A binder to this site on a Brevundimonas sigma factor must cover aromatic and aliphatic side chains on a helical surface while accommodating the acidic and basic residues among them. Burying the former is generally favorable, whereas taking water from the latter is costly without a polar partner.

Target: MIQTFARTVLGFMDGQVSTLQRIRPPVTAMGGEHDRLIEAVALRRDREAFARLFEHFAPRLKAYLMKAGAPAGAAEDFAQDAMLTVWRKAELFDSSKARAATWIFTIAR

Starting nanobody: EVQLVESGGGLVQAGGSLRLSCVASGITISNGVLAWYRQPPGNERDWVATIIGSSTFYADSVKGRFTVSRDNAKNTLYLQMNSLEPEDTATYYCWDPDYNIWGQGTLVTVSS

This is the structural model for those sequences.
Amino acid sequence: MIQTFARTVLGFMDGQVSTLQRIRPPVTAMGGEHDRLIEAVALRRDREAFARLFEHFAPRLKAYLMKAGAPAGAAEDFAQDAMLTVWRKAELFDSSKARAATWIFTIAR
Amino acid sequence: EVQLVESGGGLVQAGGSLRLSCVASGITISNGVLAWYRQPPGNERDWVATIIGSSTFYADSVKGRFTVSRDNAKNTLYLQMNSLEPEDTATYYCWDPDYNIWGQGTLVTVSS
């Protein structure tokens, strides 16, 4: 599990680096974990990946909706519906078009 | 054919406990995402709890009182409900989002 700083590590380039060792942008590394979790759900219905997404995003969706004026119970129900939609439709996620957070909040609307 | 069947509902006094069961047939639930929802009389369906693998998540209104669990040998999802309040009166449904199926519901009535 816990790796050392694999970005650099992970940034790393199997292979082939000439002086362009950083072909991968740092932003992808920071945001890529949630993208990879959605992809794991899409490809193999990975329940541990989904639990991590759920744990991270469900409270944030609820808080967002409450800040927009929804009562706590309604915000909670809507956040849950959104997360279950993420589970059902994970194969529609396209990391080349949106980051995980943007896509998930768009489902929530 | 895939089917979810809830049972265990009934009339119980406030402060009491009840355990609901949701038996799956036609699928194995051991690896899935499953949820409990409830519909109070005259109201919309509210989320209660979700189990994802070994992780469990609860609505704020039921935290500390309700526990969701899964028995893989019996292909059954449970909802243990303790310290019941009249506001818990509802028809309780289990849901499997992978198959987008709901059970028929089981009525829980909590009297004061």

Numbering runs sequentially along each chain rather than by an antibody scheme, and all substitutions are in the binder. Structures and changes in binding are both computed predictions, with no laboratory measurement behind them.

In the starting design, binder Val33, Ile52 and Phe57 cover a patch around target Phe50 and Phe54, while CDR3 meets target Leu84, Trp87 and Arg88. This design is the first reference, meaning the best so far, from which each mutant is made and against which it is judged.

## Mutant 1

Phe57Leu/Pro97Arg is predicted to be very harmful. In the reference, binder Phe57 lies against target Phe54 and Glu55, and binder Pro97 against target Trp87 and Arg88. The mutant cannot be placed reliably, so lost aromatic packing and repulsion from target Arg88 are only possible explanations.

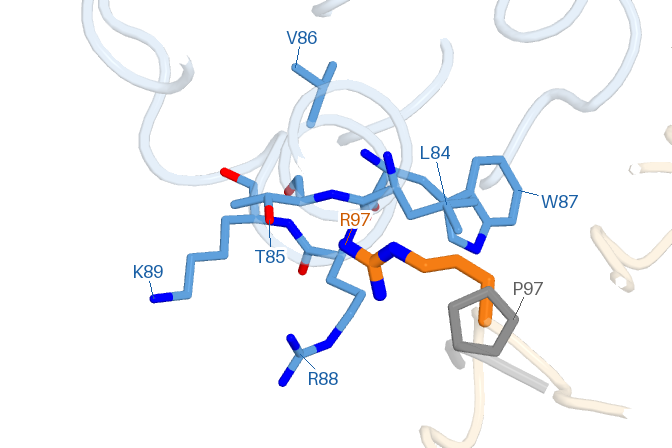
Pro97Arg overlaid on the reference pose, with the old side chain gray, the new one orange, and target residues including Trp87 and Arg88 blue. In every panel, a dashed line is a polar contact in that particular model; the text follows the consensus of the predictions, so the two can differ.

## Mutant 2

With Asn31Gln/Trp95Tyr the modelled interface improves, and both substitutions enter the reference. Binder residue 31 still hydrogen-bonds to target Arg47, now through a backbone group. The tyrosine keeps the tryptophan's contact with target Leu84, which binder Pro97 now also reaches. A smaller ring may let CDR3 settle closer, although neither substitution is tested alone.

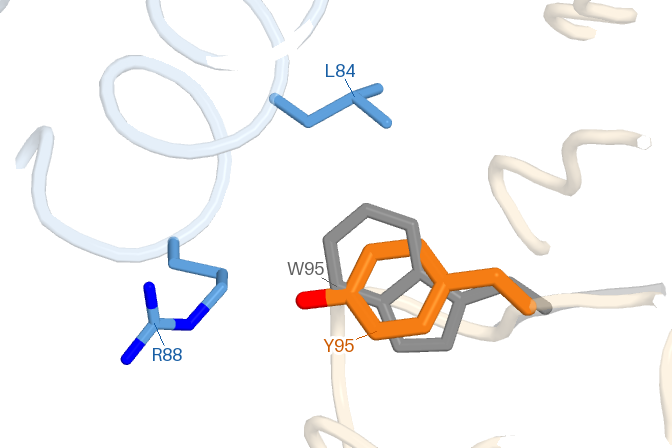
Trp95Tyr beside target Leu84 and Arg88.

## Mutant 3

Phe57Leu/Pro97Tyr is a much poorer predicted binder. No dependable pose emerges. Binder Pro97 had fitted against target Leu84, Trp87 and Arg88, where tyrosine may be too bulky, and the leucine again removes a ring from beside target Phe54.

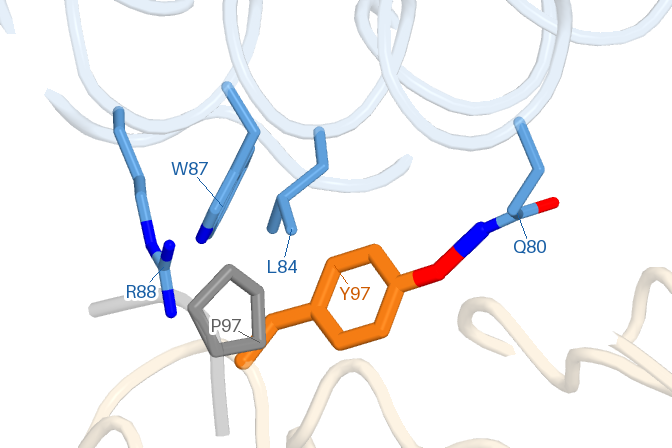
Pro97Tyr with target Gln80, Leu84, Trp87 and Arg88.

## Mutant 4

Ser55Arg/Asp98Tyr is predicted to be severely damaging. Binder Ser55 only grazes target Ala51, but binder Asp98 forms a salt bridge with target Arg45 and a hydrogen bond with target Trp87. The mutant's contacts are uncertain; a more positive binder may be ill suited to the nearby target arginines.

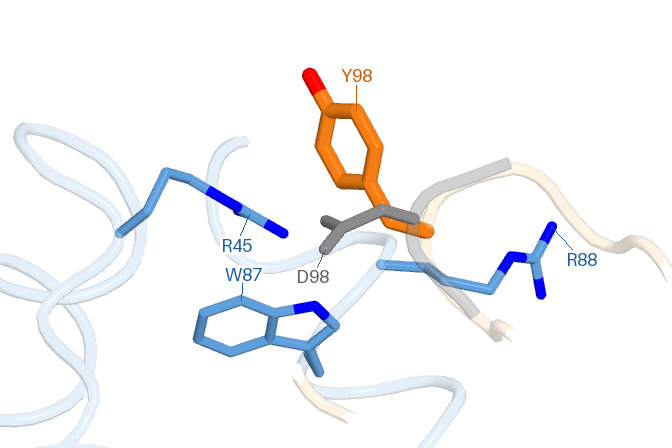
Asp98Tyr on the reference pose, near target Arg45, Trp87 and Arg88.

## Mutant 5

Ile52Val/Tyr95Arg is predicted to be tolerated, with no gain, so the reference stands. Valine keeps the isoleucine's contacts with target Arg47, Phe50 and Ala51 but falls short of Phe54. Arginine, like the tyrosine, lies against target Leu84, and adds a salt bridge to Asp81. This may offset the lost packing, which includes binder Tyr37 on target Leu84 and binder Pro97 on target Trp87.

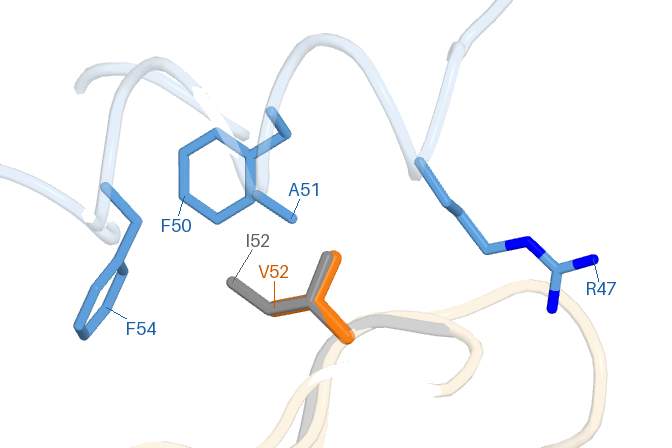
Ile52Val with target Arg47, Phe50, Ala51 and Phe54.

## Mutant 6

Under Ile52Leu/Pro97Trp the modelled interface deteriorates sharply, leaving no credible arrangement. Leucine shifts the branch point of a side chain fitted against target Phe50 and Phe54, while tryptophan may crowd the proline's place beside target Trp87. Either could be responsible.

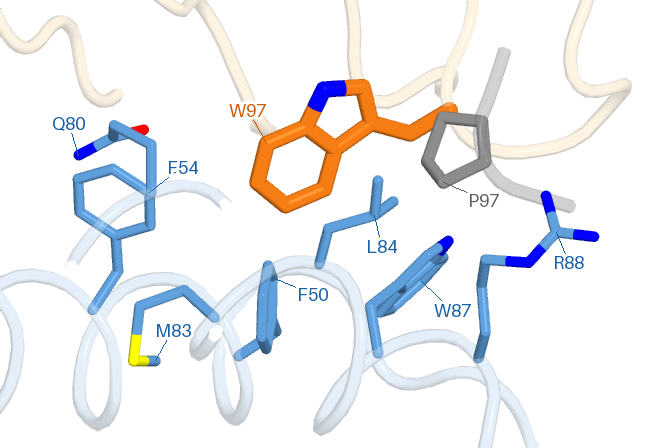
Pro97Trp among target residues including Leu84, Trp87 and Arg88.

## Mutant 7

Gln31Asn/Asp98Glu is predicted to be harmless but no better, and is not retained. Either amide at binder position 31 allows the backbone hydrogen bond with target Arg47. Glutamate preserves the aspartate's salt bridge to target Arg45 and hydrogen bond to Trp87, though it loses the packing against that ring.

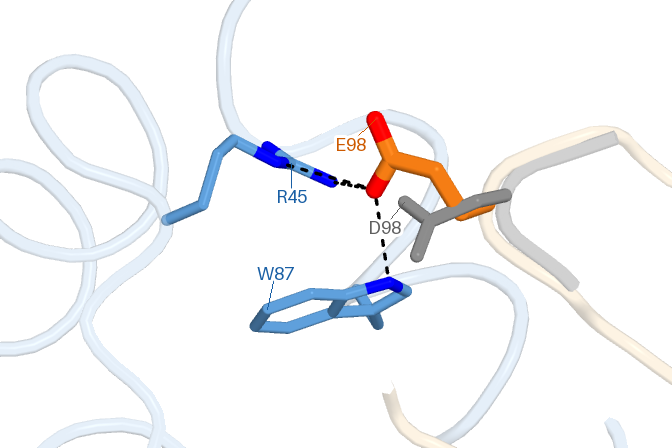
Asp98Glu beside target Arg45 and Trp87.

## Mutant 8

Tyr95Trp/Asp98Glu gives a far poorer predicted binder. The contacts do not explain this: tryptophan still meets target Leu84, and glutamate behaves as in mutant 7. That comparison casts suspicion on the tryptophan, although the two mutants also differ at binder position 31.

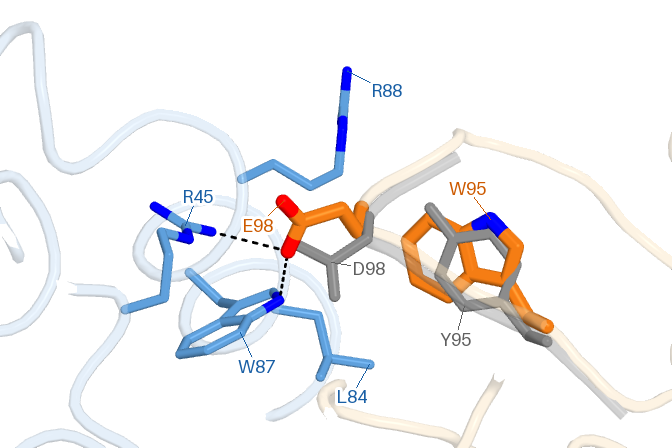
Tyr95Trp/Asp98Glu with target Arg45, Leu84, Trp87 and Arg88.

## Mutant 9

Val33Lys/Ile52Tyr is predicted to be highly damaging. Binder Val33 had rested on target Phe50 and Trp87, and the mutant finds no clear position. Lysine plausibly forces a charge between these rings, while tyrosine may overfill the isoleucine's adjoining space.

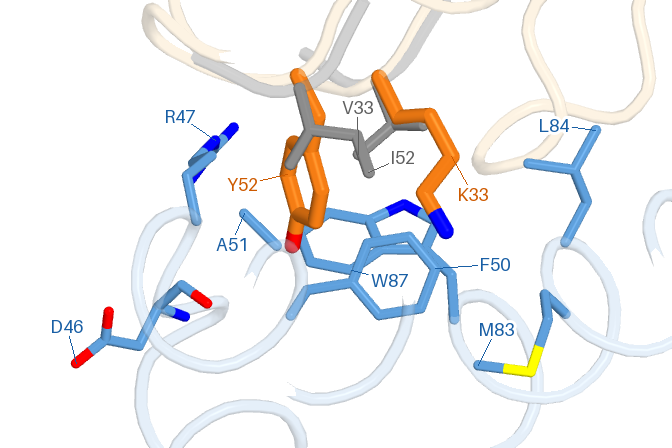
Val33Lys/Ile52Tyr on the reference pose, near target Phe50, Ala51 and Trp87.

## Mutant 10

With Ala59Gly/Asp98Arg the modelled interface deteriorates greatly, and new contacts cannot be assigned. Binder Ala59 merely brushes target Glu76, though glycine could loosen the backbone. The charge reversal may also turn attraction to target Arg45 into repulsion.

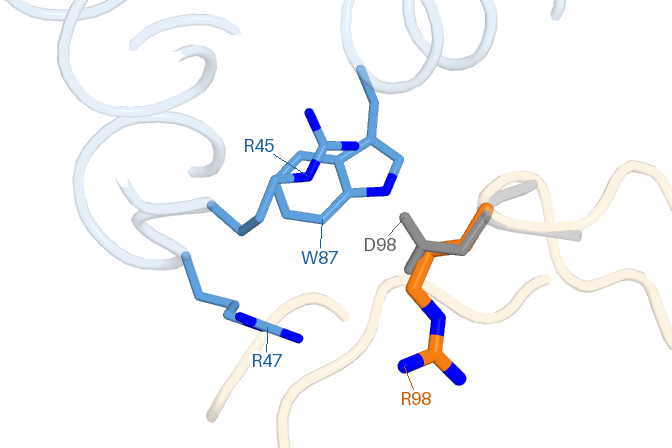
Asp98Arg on the reference pose, near target Arg45, Arg47 and Trp87.

## Mutant 11

Ile52Arg/Asp98Met is predicted to be very harmful. Without a trustworthy pose, the cause must be inferred: arginine brings charge to a largely nonpolar contact beside target Arg47, and methionine gives up the salt bridge to target Arg45.

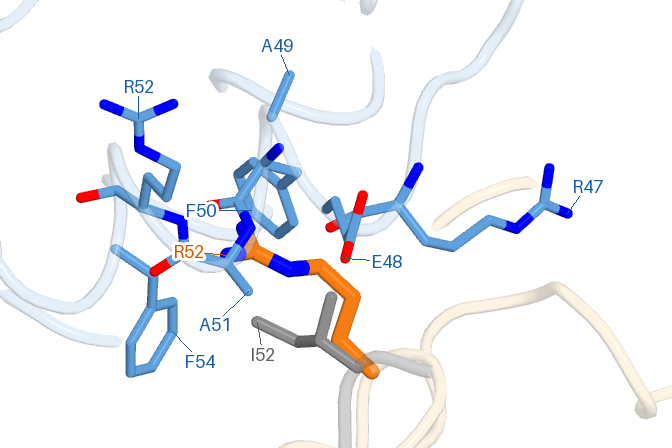
Ile52Arg on the reference pose, near target Arg47, Phe50 and Phe54.

## Mutant 12

Pro97Ala/Asp98Ile is predicted to be advantageous and becomes the reference. Alanine only skims target Leu84 and Arg88, where proline had packed. Isoleucine sheds the aspartate's salt bridge and hydrogen bond but stays against target Trp87. In the framework, binder Tyr37 leaves target Asp81 and Leu84, and both it and binder Trp47 gain hydrogen bonds to target Gln80.

The salt bridge is thus dispensable in this setting. A small residue beside a hydrophobic one may let the binder reseat, but the credit belongs to the pair.

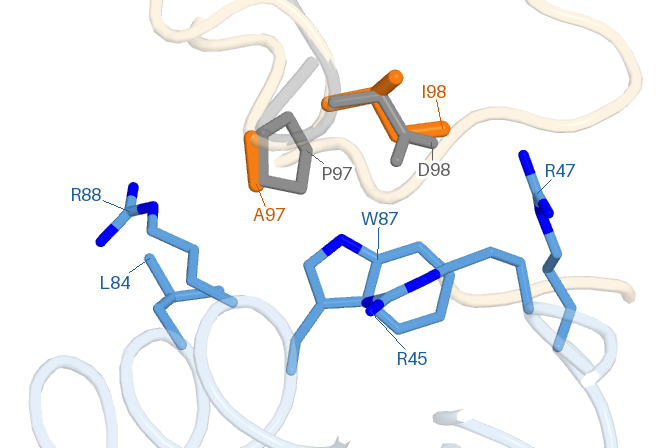
Pro97Ala/Asp98Ile with target Arg45, Arg47, Leu84, Trp87 and Arg88.

## Mutant 13

Gln31Ala/Phe57Leu is a much poorer predicted binder and adopts a different pose. Binder residue 31 exchanges its hydrogen bond with target Arg47 for contact with Thr102. Binder residue 57 leaves target Ala51, Phe54 and Glu55 and scarcely reaches Ala70. One or both original side chains probably help to orient the nanobody.

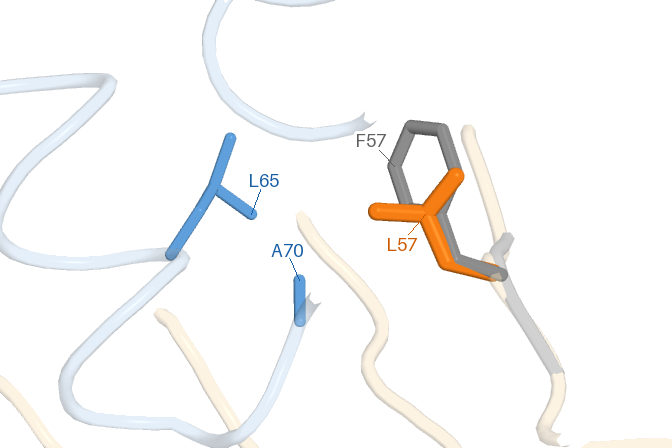
Phe57Leu near target Leu65 and Ala70, with the reference binder overlaid on the new pose.

## Mutant 14

Ile52Lys/Phe57Gln is predicted to be severely damaging. Both original side chains cover target Ala51 and Phe54. The mutant has no convincing placement, consistent with polar groups being costly to bury there.

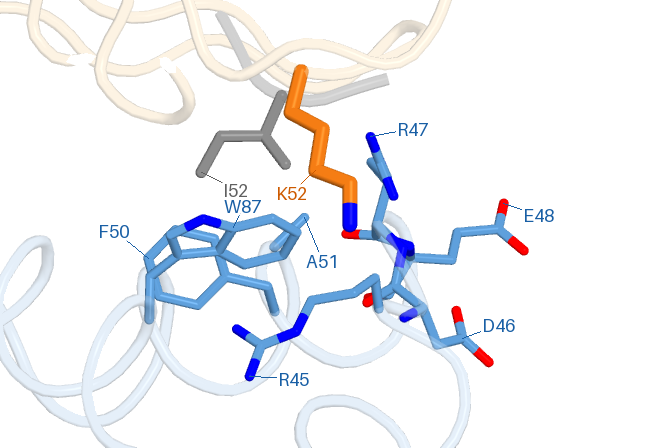
Ile52Lys on the reference pose, near target Arg47, Phe50 and Ala51.

## Mutant 15

After Ile52Leu/Tyr95Trp the modelled interface deteriorates steeply, and its geometry is unresolved. In the current reference, binder Tyr95 touches target Leu84 and hydrogen-bonds to Arg88. Tryptophan lacks its hydroxyl, and leucine may fit target Phe50 and Phe54 less well than isoleucine.

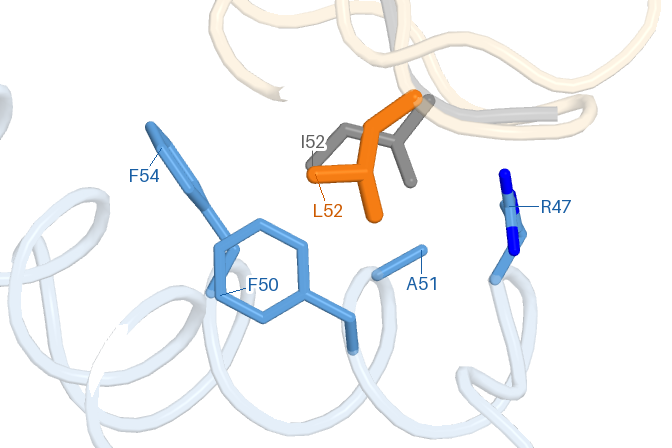
Ile52Leu on the reference pose, near target Arg47, Phe50, Ala51 and Phe54.

## Mutant 16

Ile52Val/Gly53Tyr is predicted to be strongly harmful, and no reliable complex results. Valine was tolerated in mutant 5, albeit with a possibly compensating partner, so tyrosine is the likelier cause. Binder Gly53 makes no consistent target contact, but may permit a loop conformation or close approach that a ring obstructs.

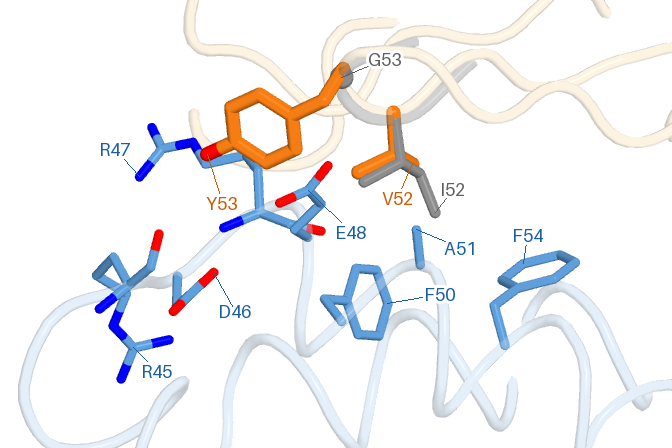
Ile52Val/Gly53Tyr on the reference pose, near target Arg47, Phe50, Ala51 and Phe54.

## What the predictions favor

The best design is mutant 12, which carries Asn31Gln/Trp95Tyr/Pro97Ala/Asp98Ile. It is a far better predicted binder than the start, and its interface is modelled with confidence.

Final nanobody: EVQLVESGGGLVQAGGSLRLSCVASGITISQGVLAWYRQPPGNERDWVATIIGSSTFYADSVKGRFTVSRDNAKNTLYLQMNSLEPEDTATYYCYDAIYNIWGQGTLVTVSS

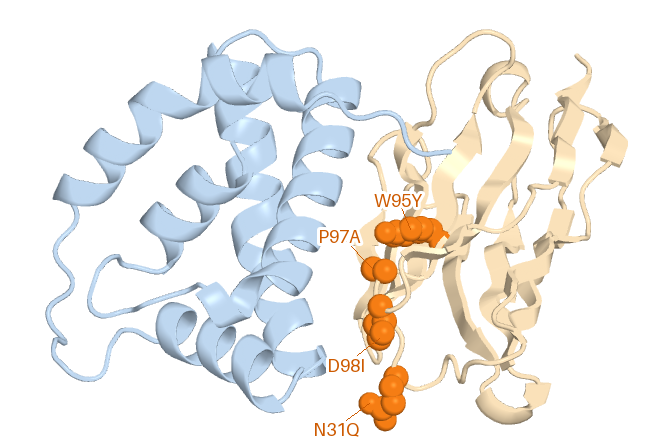
The final complex, with the target pale blue, the binder pale orange and the substituted side chains as orange spheres.

The predictions favor nonpolar cover for target Phe50, Phe54 and Trp87, supplied by binder Val33, a β-branched residue at 52, aromatic Phe57, and Ile98 paired with small Ala97. Binder position 95 suits tyrosine, or arginine alongside Val52; each lies against target Leu84 while offering a polar tip. Around this core, binder Tyr37, Trp47 and Thr50 hydrogen-bond to target Gln80, binder Gln31 meets target Arg47, and binder Asp60 pairs with target Lys62.

Because substitutions come in pairs, the warnings are provisional. In the binder, the predictions disfavor positive charge at 33 or 52, leucine or tyrosine at 52, bulk at 53 or 97, loss of the ring at 57, and a return to tryptophan at 95. At 98, acids are accepted but unnecessary beside Ala97, whereas arginine, tyrosine and methionine appear only in much poorer predicted binders.